Reading a minibinder interface on tetratricopeptide repeat domain 32

The target is tetratricopeptide repeat domain 32 from jawed vertebrates, and the sequence here may be a single domain of the protein.

Target: MAVPRGRERGESPAALAMAQARFARGDFTEARELYSAFIGQCASHRSKCSPEDLATAYNNRGQTKYFSVDFYEAMDDYTSAIEILPNFEVPYYNRGLIRYRLGKVVWFFTFLFFV

Its site is mostly helical. One stretch, from target Y66 to Y72, mixes aromatic residues with S68 and the loop residues V69 and D70. Another begins with the positive R101 and K104 and runs through a greasy surface, including F108, F109, F111, L112 and F113, to V115. The binder is a helical protein of 94 residues.

Starting design: SLVDIVLEGLKMPIIQKLMGYLAEQLEKYLEENGDKYSPEDQEDIRDAIEEAKEIAKGRATKKPLRAFRRKVKKTGLKEFVISSIEEKVLGPNQ

Predicted structure:
């Protein structure tokens, strides 16, 4: 008799939960490393990761990069989340927020040296 | 006014973080290229680094921002500052 193990499709829920706990505390460097490790494991064992968990990991790693103002790298992660799960709305919103913030950054630094 | 836009930007956490990033980039730049500058210009770059750190703390006034601007312009580092920000937020171009 096979007993369902909730983690047979991967190690994702515990590792993801650890990354998300670090993210919630503002430990963005540690969260980023944990998300990266999860994503790397999924690349090695693709059938062990749900698309939902992988898209979540990409989106949330993107958010760690956004809070570090690594906008280009965050955009790449959000795009990866969308490619995995095109109906996942959160990374679309996050890309839009980056474009809005880029405008404010460009204005500030352009006008800092204008005079 | 343009001055008002810049002063309002000082209060934005994203700008404060970018100023911290600039302080780090200027420290690296001075370590690698400082011998190309007079002792006076090296000191002005060090002062600009400290002004950027002050702004990054989020207790910004216009005084350290004006000092940062003046010293960056005086030492010829305007394009370095702009390029560092562009690379950080837009990624490498080319």
């Amino acid at each position: 008799m096979a007993v369902p193990r909730g983690r047979e499709r991967g190690e994702s829920p515990a590792a993801l939960a650890m990354a998300q706990a670090r993210f919630a505390r503002g430990d963005f460097t540690e969260a980023r490393e944990l998300y990266s490790a999860f994503i790397g494991q999924c690349a090695s064992h693709r059938s062990k990761c749900s698309p939902e968990d992988l898209a979540t990991a990409y989106n949330n790693r993107g958010q760690t990069k956004y809070f570090s103002v690594d906008f280009y790298e965050a955009m790449d992660d959000y795009t990866s989340a969308i490619e995995i799960l095109p109906n996942f709305e959160v990374p679309y919103y996050n890309r839009g927020l980056i474009r809005y913030r880029l405008g404010k950054v460009v204005w500030f630094f352009t006008f800092l040296f204008f005079v | 006014s343009l001055v008002d836009i810049v002063l309002e930007g000082l209060k934005m956490p994203i700008i404060q973080k970018l100023m911290g990033y600039l302080a780090e980039q200027l420290e690296k730049y001075l370590e690698e290229n400082g011998d190309k500058y007079s002792p006076e210009d090296q000191e002005d770059i060090r002062d600009a680094i400290e002004e950027a750190k002050e702004i990054a703390k989020g207790r910004a006034t216009k005084k350290p921002l004006r000092a940062f601007r003046r010293k960056v312009k005086k030492t010829g580092l305007k394009e370095f500052v702009i390029s560092s920000i562009e690379e950080k937020v837009l990624g490498p171009n080319q």

All structures and changes in binding here come from computation, not experiment. Each design is made from and compared with the working design, the best so far. Mutations are always in the binder.

Design 1. Would I15→L, L22→Y and R69→A together be likely to compromise the binder's hold on the target?

Result: Yes, the predicted hold weakens, and the starting design stays. In helix 2, binder I15 rests on target V105 and F108, and L22 on F109. In helix 4, R69 lies against target L112, F113 and V115 and hydrogen-bonds to the backbone there. The variant has no reliable placement, so the loss cannot be traced to one mutation.

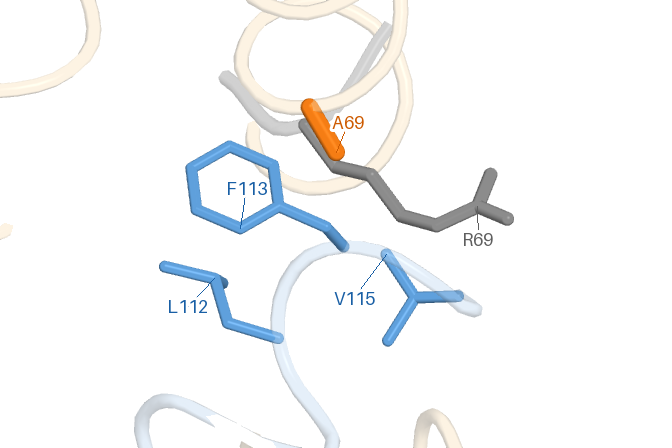
R69→A near target L112, F113 and V115, with the old side chain gray, the new one orange and target residues blue. The close-ups each come from a single predicted structure, whose polar contacts are dashed; the text follows the consensus of the predictions, so the two can differ.

Design 2. Are L22→E, R69→K and V81→I tolerated without loss of affinity?

Result: Yes, predicted affinity is about the same, and the working design is unchanged. Binder E22 gives up the contact with target F109, but binder I15 now reaches that ring. K69 keeps arginine's backbone hydrogen bonds, and I81 in helix 5 touches target F113 as valine does. Gains and losses may roughly cancel.

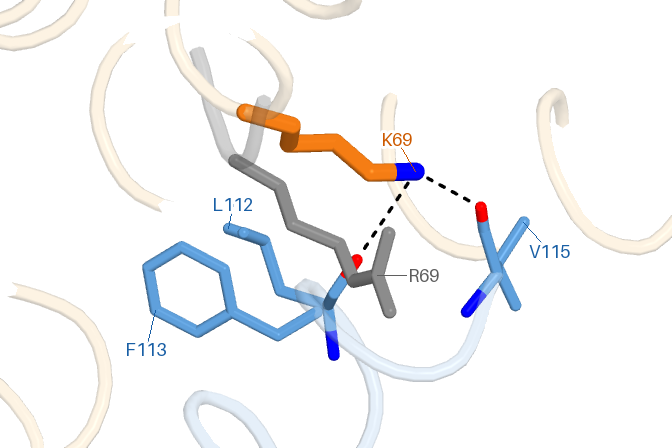
R69→K beside target L112, F113 and V115.

Design 3. Rank L2→V, F68→V and I85→Y, made together, against the working design: which binds more strongly?

Result: The working design is predicted to bind more strongly and stays. Binder L2 in helix 1 covers target F111, F68 in helix 4 covers L112, and I85 in helix 5 covers F109. Shrinking the first two and enlarging the third could spoil a close hydrophobic fit, but the variant's position is too uncertain to tell.

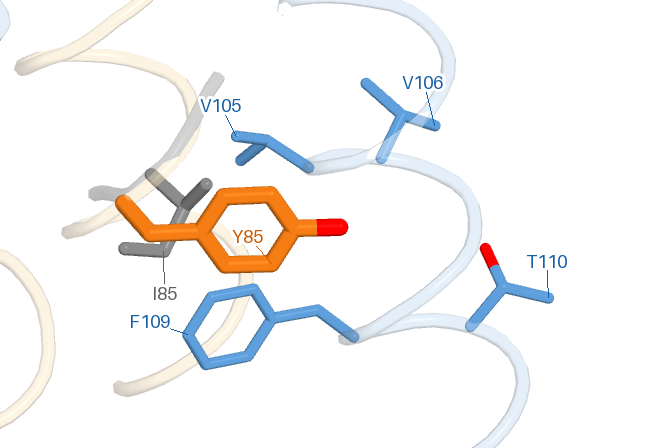
I85→Y with target V105, V106, F109 and T110.

Design 4. Is I14→Q a neutral change as far as binding goes?

Result: No, it is predicted to be beneficial, and it enters the working design. In helix 2, isoleucine touches target V69, F71, R101 and V105. Glutamine keeps V69 and R101 and adds a hydrogen bond to target Y66. This partly polar spot seems to suit a side chain that can both pack and hydrogen-bond.

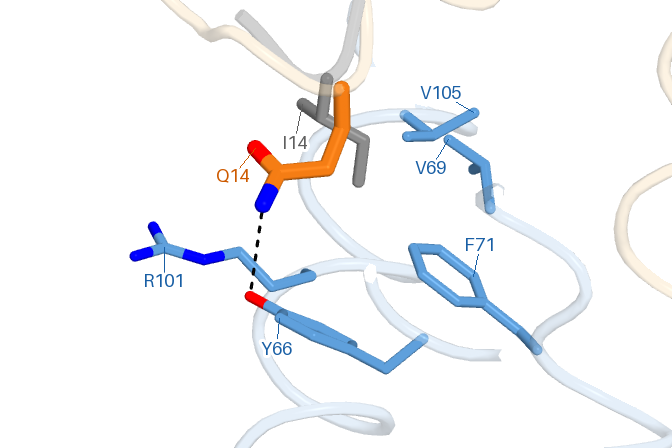
I14→Q among target Y66, V69, F71, R101 and V105.

Design 5. Would V89→W be likely to compromise the hold on the target?

Result: Yes, the predicted hold is much weaker, and valine stays. Binder V89, in helix 5, sits against target F71 and L102 while its backbone hydrogen-bonds to that of Y72. With tryptophan, no dependable complex emerges. Its rigid double ring may not fit where the backbones come so close.

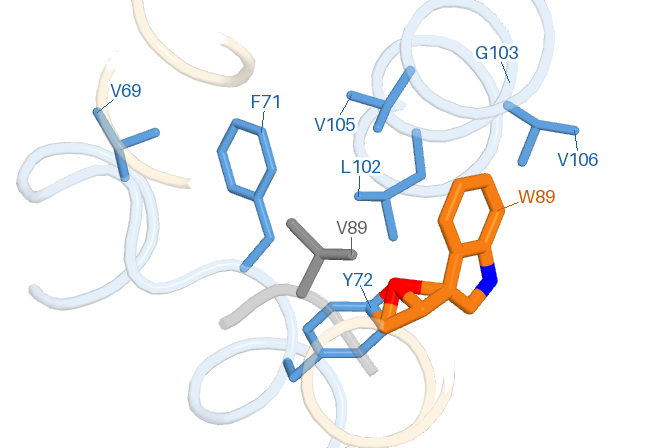
V89→W amid target V69, F71, Y72, L102, G103, V105 and V106.

Design 6. Is K78→Y tolerated without loss of affinity?

Result: No, predicted affinity drops sharply, and the mutation is discarded. Binder K78 in helix 5 leans on target F113, as lysine's long hydrocarbon stem allows. Tyrosine might seem a natural partner for that ring, yet the variant finds no convincing pose. A stiff aromatic group may be harder to accommodate than a flexible chain.

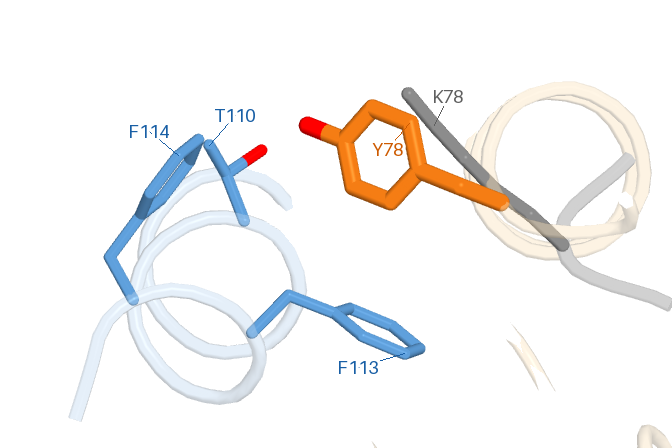
K78→Y near target T110, F113 and F114.

Design 7. Rank the combination of Q14→S, L65→M and K88→E against the working design: which binds more strongly?

Result: The working design stays, ahead by a wide predicted margin. Serine may be too short to reach target Y66 as binder Q14 does. Methionine replaces a helix 4 leucine resting on target F108 and L112. In helix 5, glutamate puts a negative charge where K88 pairs with the negative target D70. Without a trustworthy pose, the blame cannot be divided.

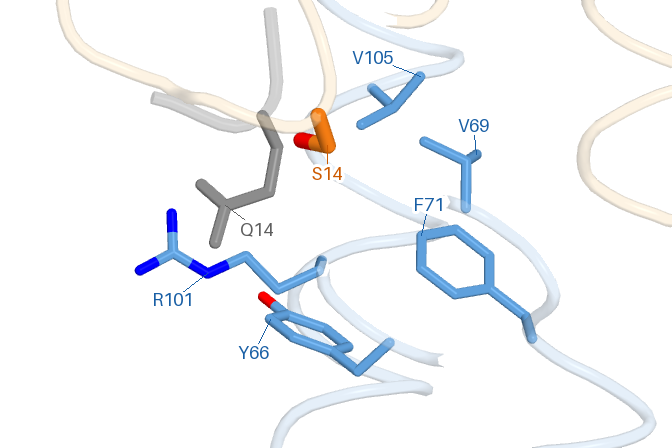
Q14→S with target Y66, V69, F71, R101 and V105.

Design 8. Are R69→A, K78→L and V89→R together neutral for binding?

Result: No, they are predicted to be detrimental and are dropped. Binder A69 retains target F113 but loses L112, while L78 touches F113 and F114. R89 keeps the backbone bond to target Y72 and reaches the backbone of I98 and R99, but leaves F71. The whole binder shifts, and its I15 loses target F108. The new hydrogen bonds apparently do not make up for the rearrangement.

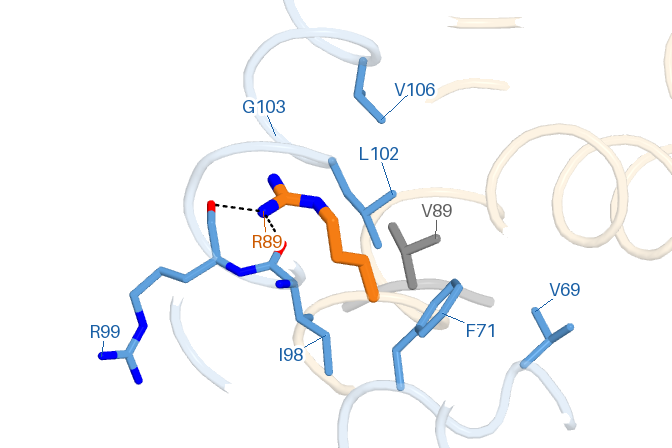
V89→R among target V69, F71, I98, R99, L102, G103 and V106.

Design 9. Would G91→M be likely to compromise the binder's hold?

Result: Yes, the hold probably loosens, so glycine stays. Both residues only graze target Y72 from the loop after helix 5, so the contacts do not explain the loss. Glycine may permit a backbone bend that methionine resists.

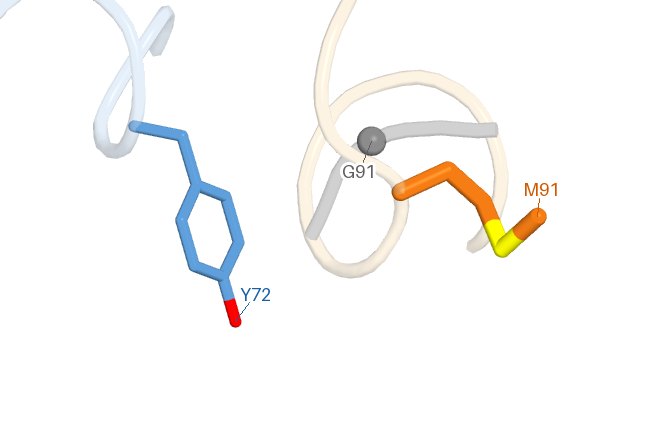
G91→M beside target Y72.

Design 10. Is V89→D tolerated without loss of affinity?

Result: No, much of the predicted affinity is lost, and valine is kept. No reliable pose is found. Aspartate is close to valine in size but would press a charge against the hydrophobic target F71 and L102. With the tryptophan and arginine designs, this suggests that the position prefers something both compact and nonpolar.

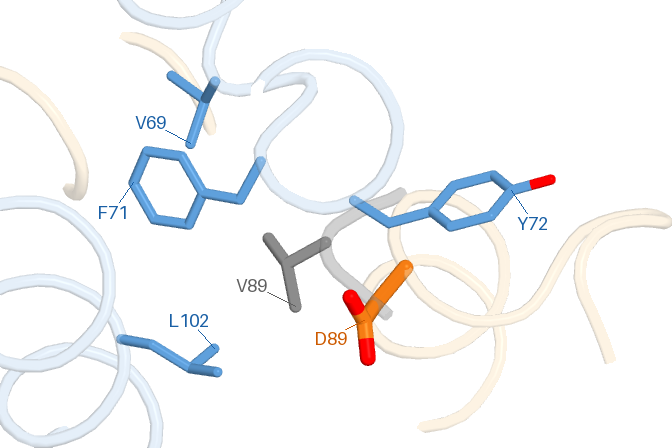
V89→D, overlaid on the earlier design's pose, with target V69, F71, Y72 and L102.

Design 11. Rank R69→K against the working design: which binds more strongly?

Result: The working design appears stronger and stays. Binder R69 here touches target L112 and F113 and bonds to the L112 backbone. Lysine moves along to F113 and F114, bonding to the backbone of F113 and V115, while binder L2 and I5 lose target F111. Keeping the charge does not preserve the packing. Design 2 tolerates this mutation, so its effect seems to depend on the surrounding sequence.

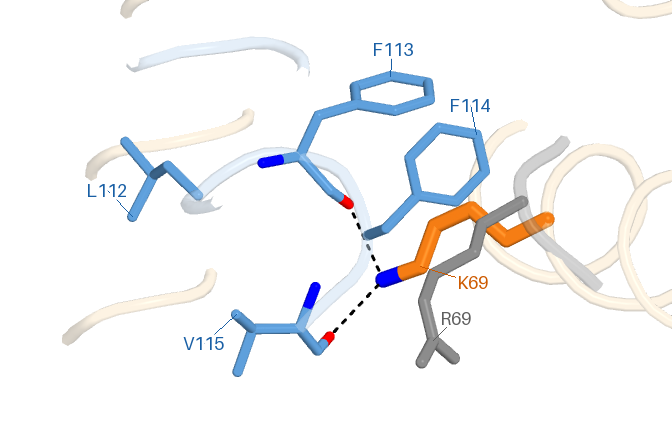
R69→K along target L112, F113, F114 and V115.

Design 12. Is F68→L a neutral change for binding?

Result: No, it is predicted to be harmful, and phenylalanine stays. Binder F68 reaches target L112, whereas leucine makes no lasting contact. Binder I5 also loses target F111, and L22 loses F109. The larger ring probably fills space that leucine cannot, in keeping with the loss in design 3, which has valine here.

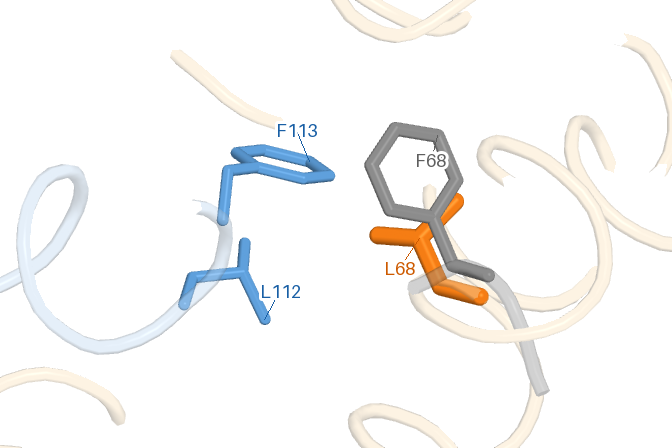
F68→L opposite target L112 and F113.

Design 13. Would K88→Q be likely to compromise the hold on the target?

Result: Yes, severely in the prediction, so lysine stays. Binder K88 forms a salt bridge with target D70 and a hydrogen bond to the backbone of S68. Glutamine can hydrogen-bond but has no charge, and the variant cannot be placed with confidence. The positive charge seems important, which also fits design 7.

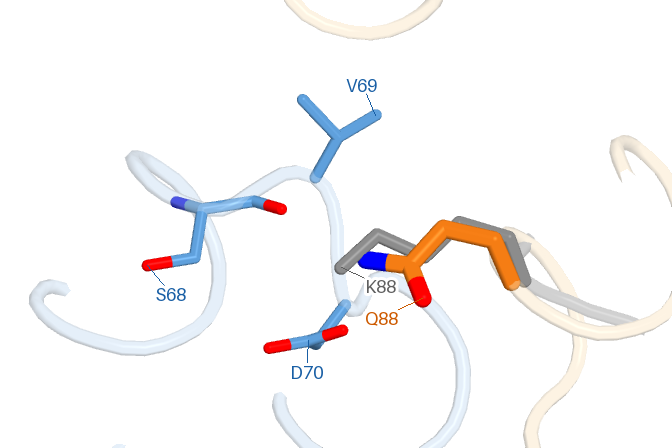
K88→Q, overlaid on the earlier design's pose, with target S68, V69 and D70.

Design 14. Are R66→Y, R69→A and P92→K tolerated without loss of affinity?

Result: Yes, predicted affinity even improves, and all three join the working design. In helix 4, binder R66 has no stable contact, whereas tyrosine settles on target V115. A69 gives up arginine's hydrogen bond but still touches target L112 and F113. Neither residue at loop position 92 engages the target steadily. Binder I5 gains target W107, and V6 gains F111 and L112, though V89 loses L102. Broader hydrophobic packing may explain the gain, but no single mutation can be credited, and R69→A also appears in two weaker designs.

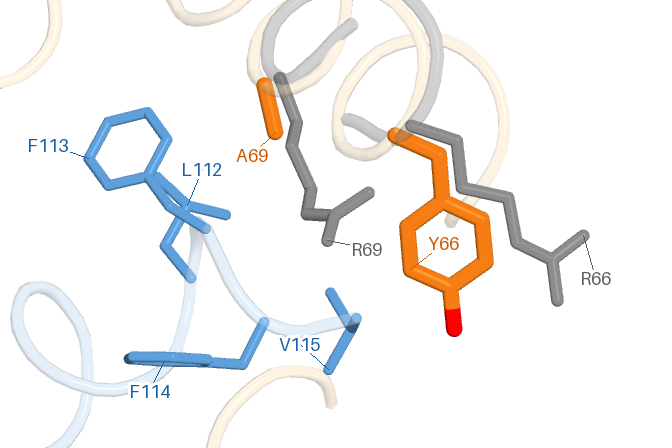
R69→A and R66→Y beside target L112, F113, F114 and V115.

Design 15. Rank E8→H, K17→Q and K78→Q, made together, against the working design: which binds more strongly?

Result: The working design has the stronger predicted binding and stays. In helix 1, binder H8 only brushes target K104, as glutamate does. In helix 2, Q17 keeps target V69 and adds a hydrogen bond to the F67 backbone. Q78 still touches target F113. These contacts do not account for the loss, although each mutation removes a charge.

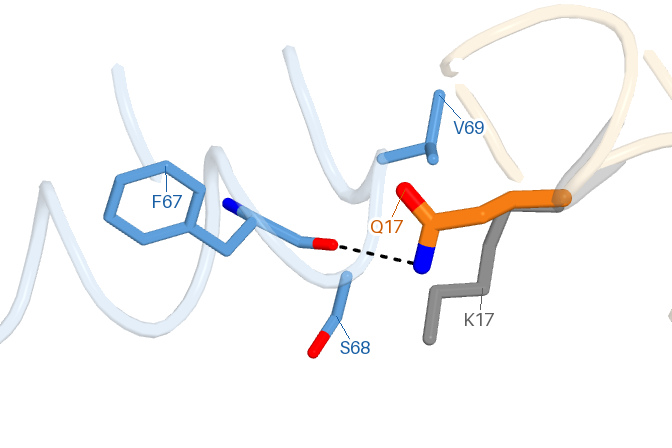
K17→Q near target F67, S68 and V69.

Design 16. Is M12→D neutral as far as binding goes?

Result: No, it is predicted to help and is carried forward. In the loop before helix 2, methionine merely lies against target K104, while aspartate forms a salt bridge with R101. Nearby, binder Q14 now hydrogen-bonds to target R101 and to the backbone of Y66. A negative residue plausibly suits this positive patch and helps organize its neighbors.

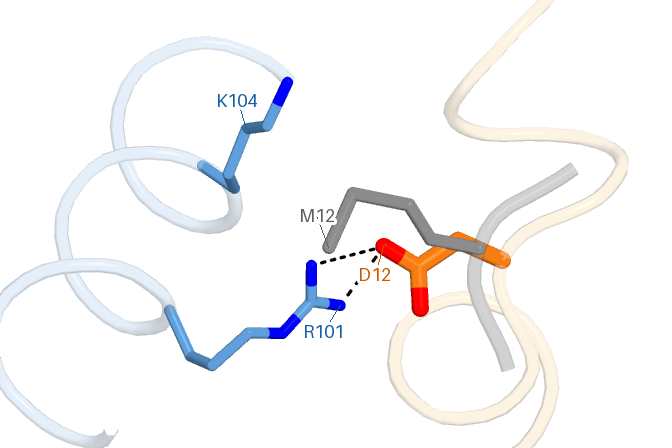
M12→D with target R101 and K104.

Design 17. Would D12→E, Q14→W and Y66→K together be likely to compromise the binder's hold?

Result: Yes, the predicted hold weakens greatly, and none is kept. The longer binder E12 pairs with target K104 instead of R101. W14 touches target V69 and R101 but lacks glutamine's hydrogen bonds, while K66 still meets target V115. Disruption of the polar network around R101 is a plausible cause, though the mutations are not separated.

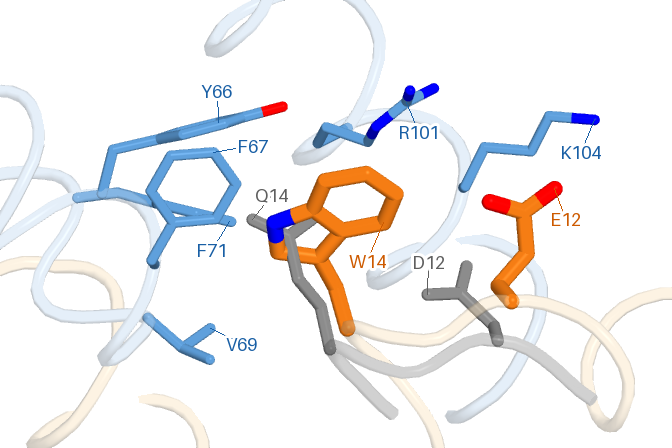
Q14→W and D12→E with target Y66, F67, V69, F71, R101 and K104.

The best overall is design 16, which carries M12→D, I14→Q, R66→Y, R69→A and P92→K. It has a confidently modelled interface and is predicted to bind far better than the start.

Final design: SLVDIVLEGLKDPQIQKLMGYLAEQLEKYLEENGDKYSPEDQEDIRDAIEEAKEIAKGRATKKPLYAFARKVKKTGLKEFVISSIEEKVLGKNQ

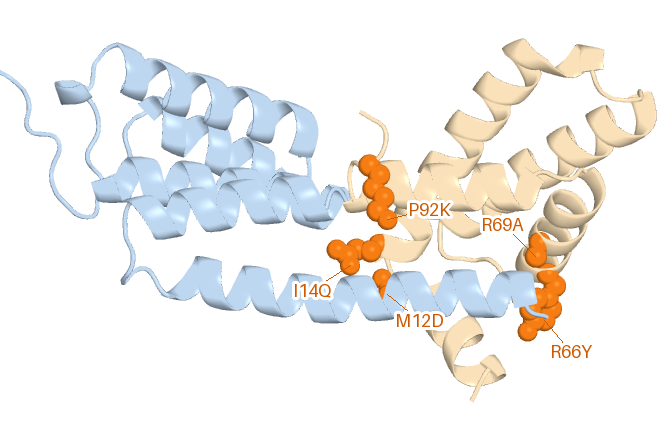
The final complex, with the target pale blue, the binder pale orange and side chains that differ from the start as orange spheres.

On this target, the predictions favor broad hydrophobic coverage with specific polar partners at its edge. Binder L2 and I5 cover target F111; I15, L18, M19, L22 and I85 cover the V105, F108 and F109 surface; and L65 and a large ring at 68 meet L112. Target F113 is surrounded by binder A69, V72, K73, K78, V81 and I82. Tyrosine at binder 66 with alanine at 69 is favored only as part of a combination.

At the polar edge, the predictions favor aspartate at binder 12 for target R101, glutamine at 14 for target Y66 and R101, and lysine at 88 for target D70. Binder 89 does best as a compact, nonpolar valine beside target F71, with glycine at 91. They disfavor bulk or charge at 89, tyrosine at 78, a smaller residue at 68 and loss of the positive charge at 88.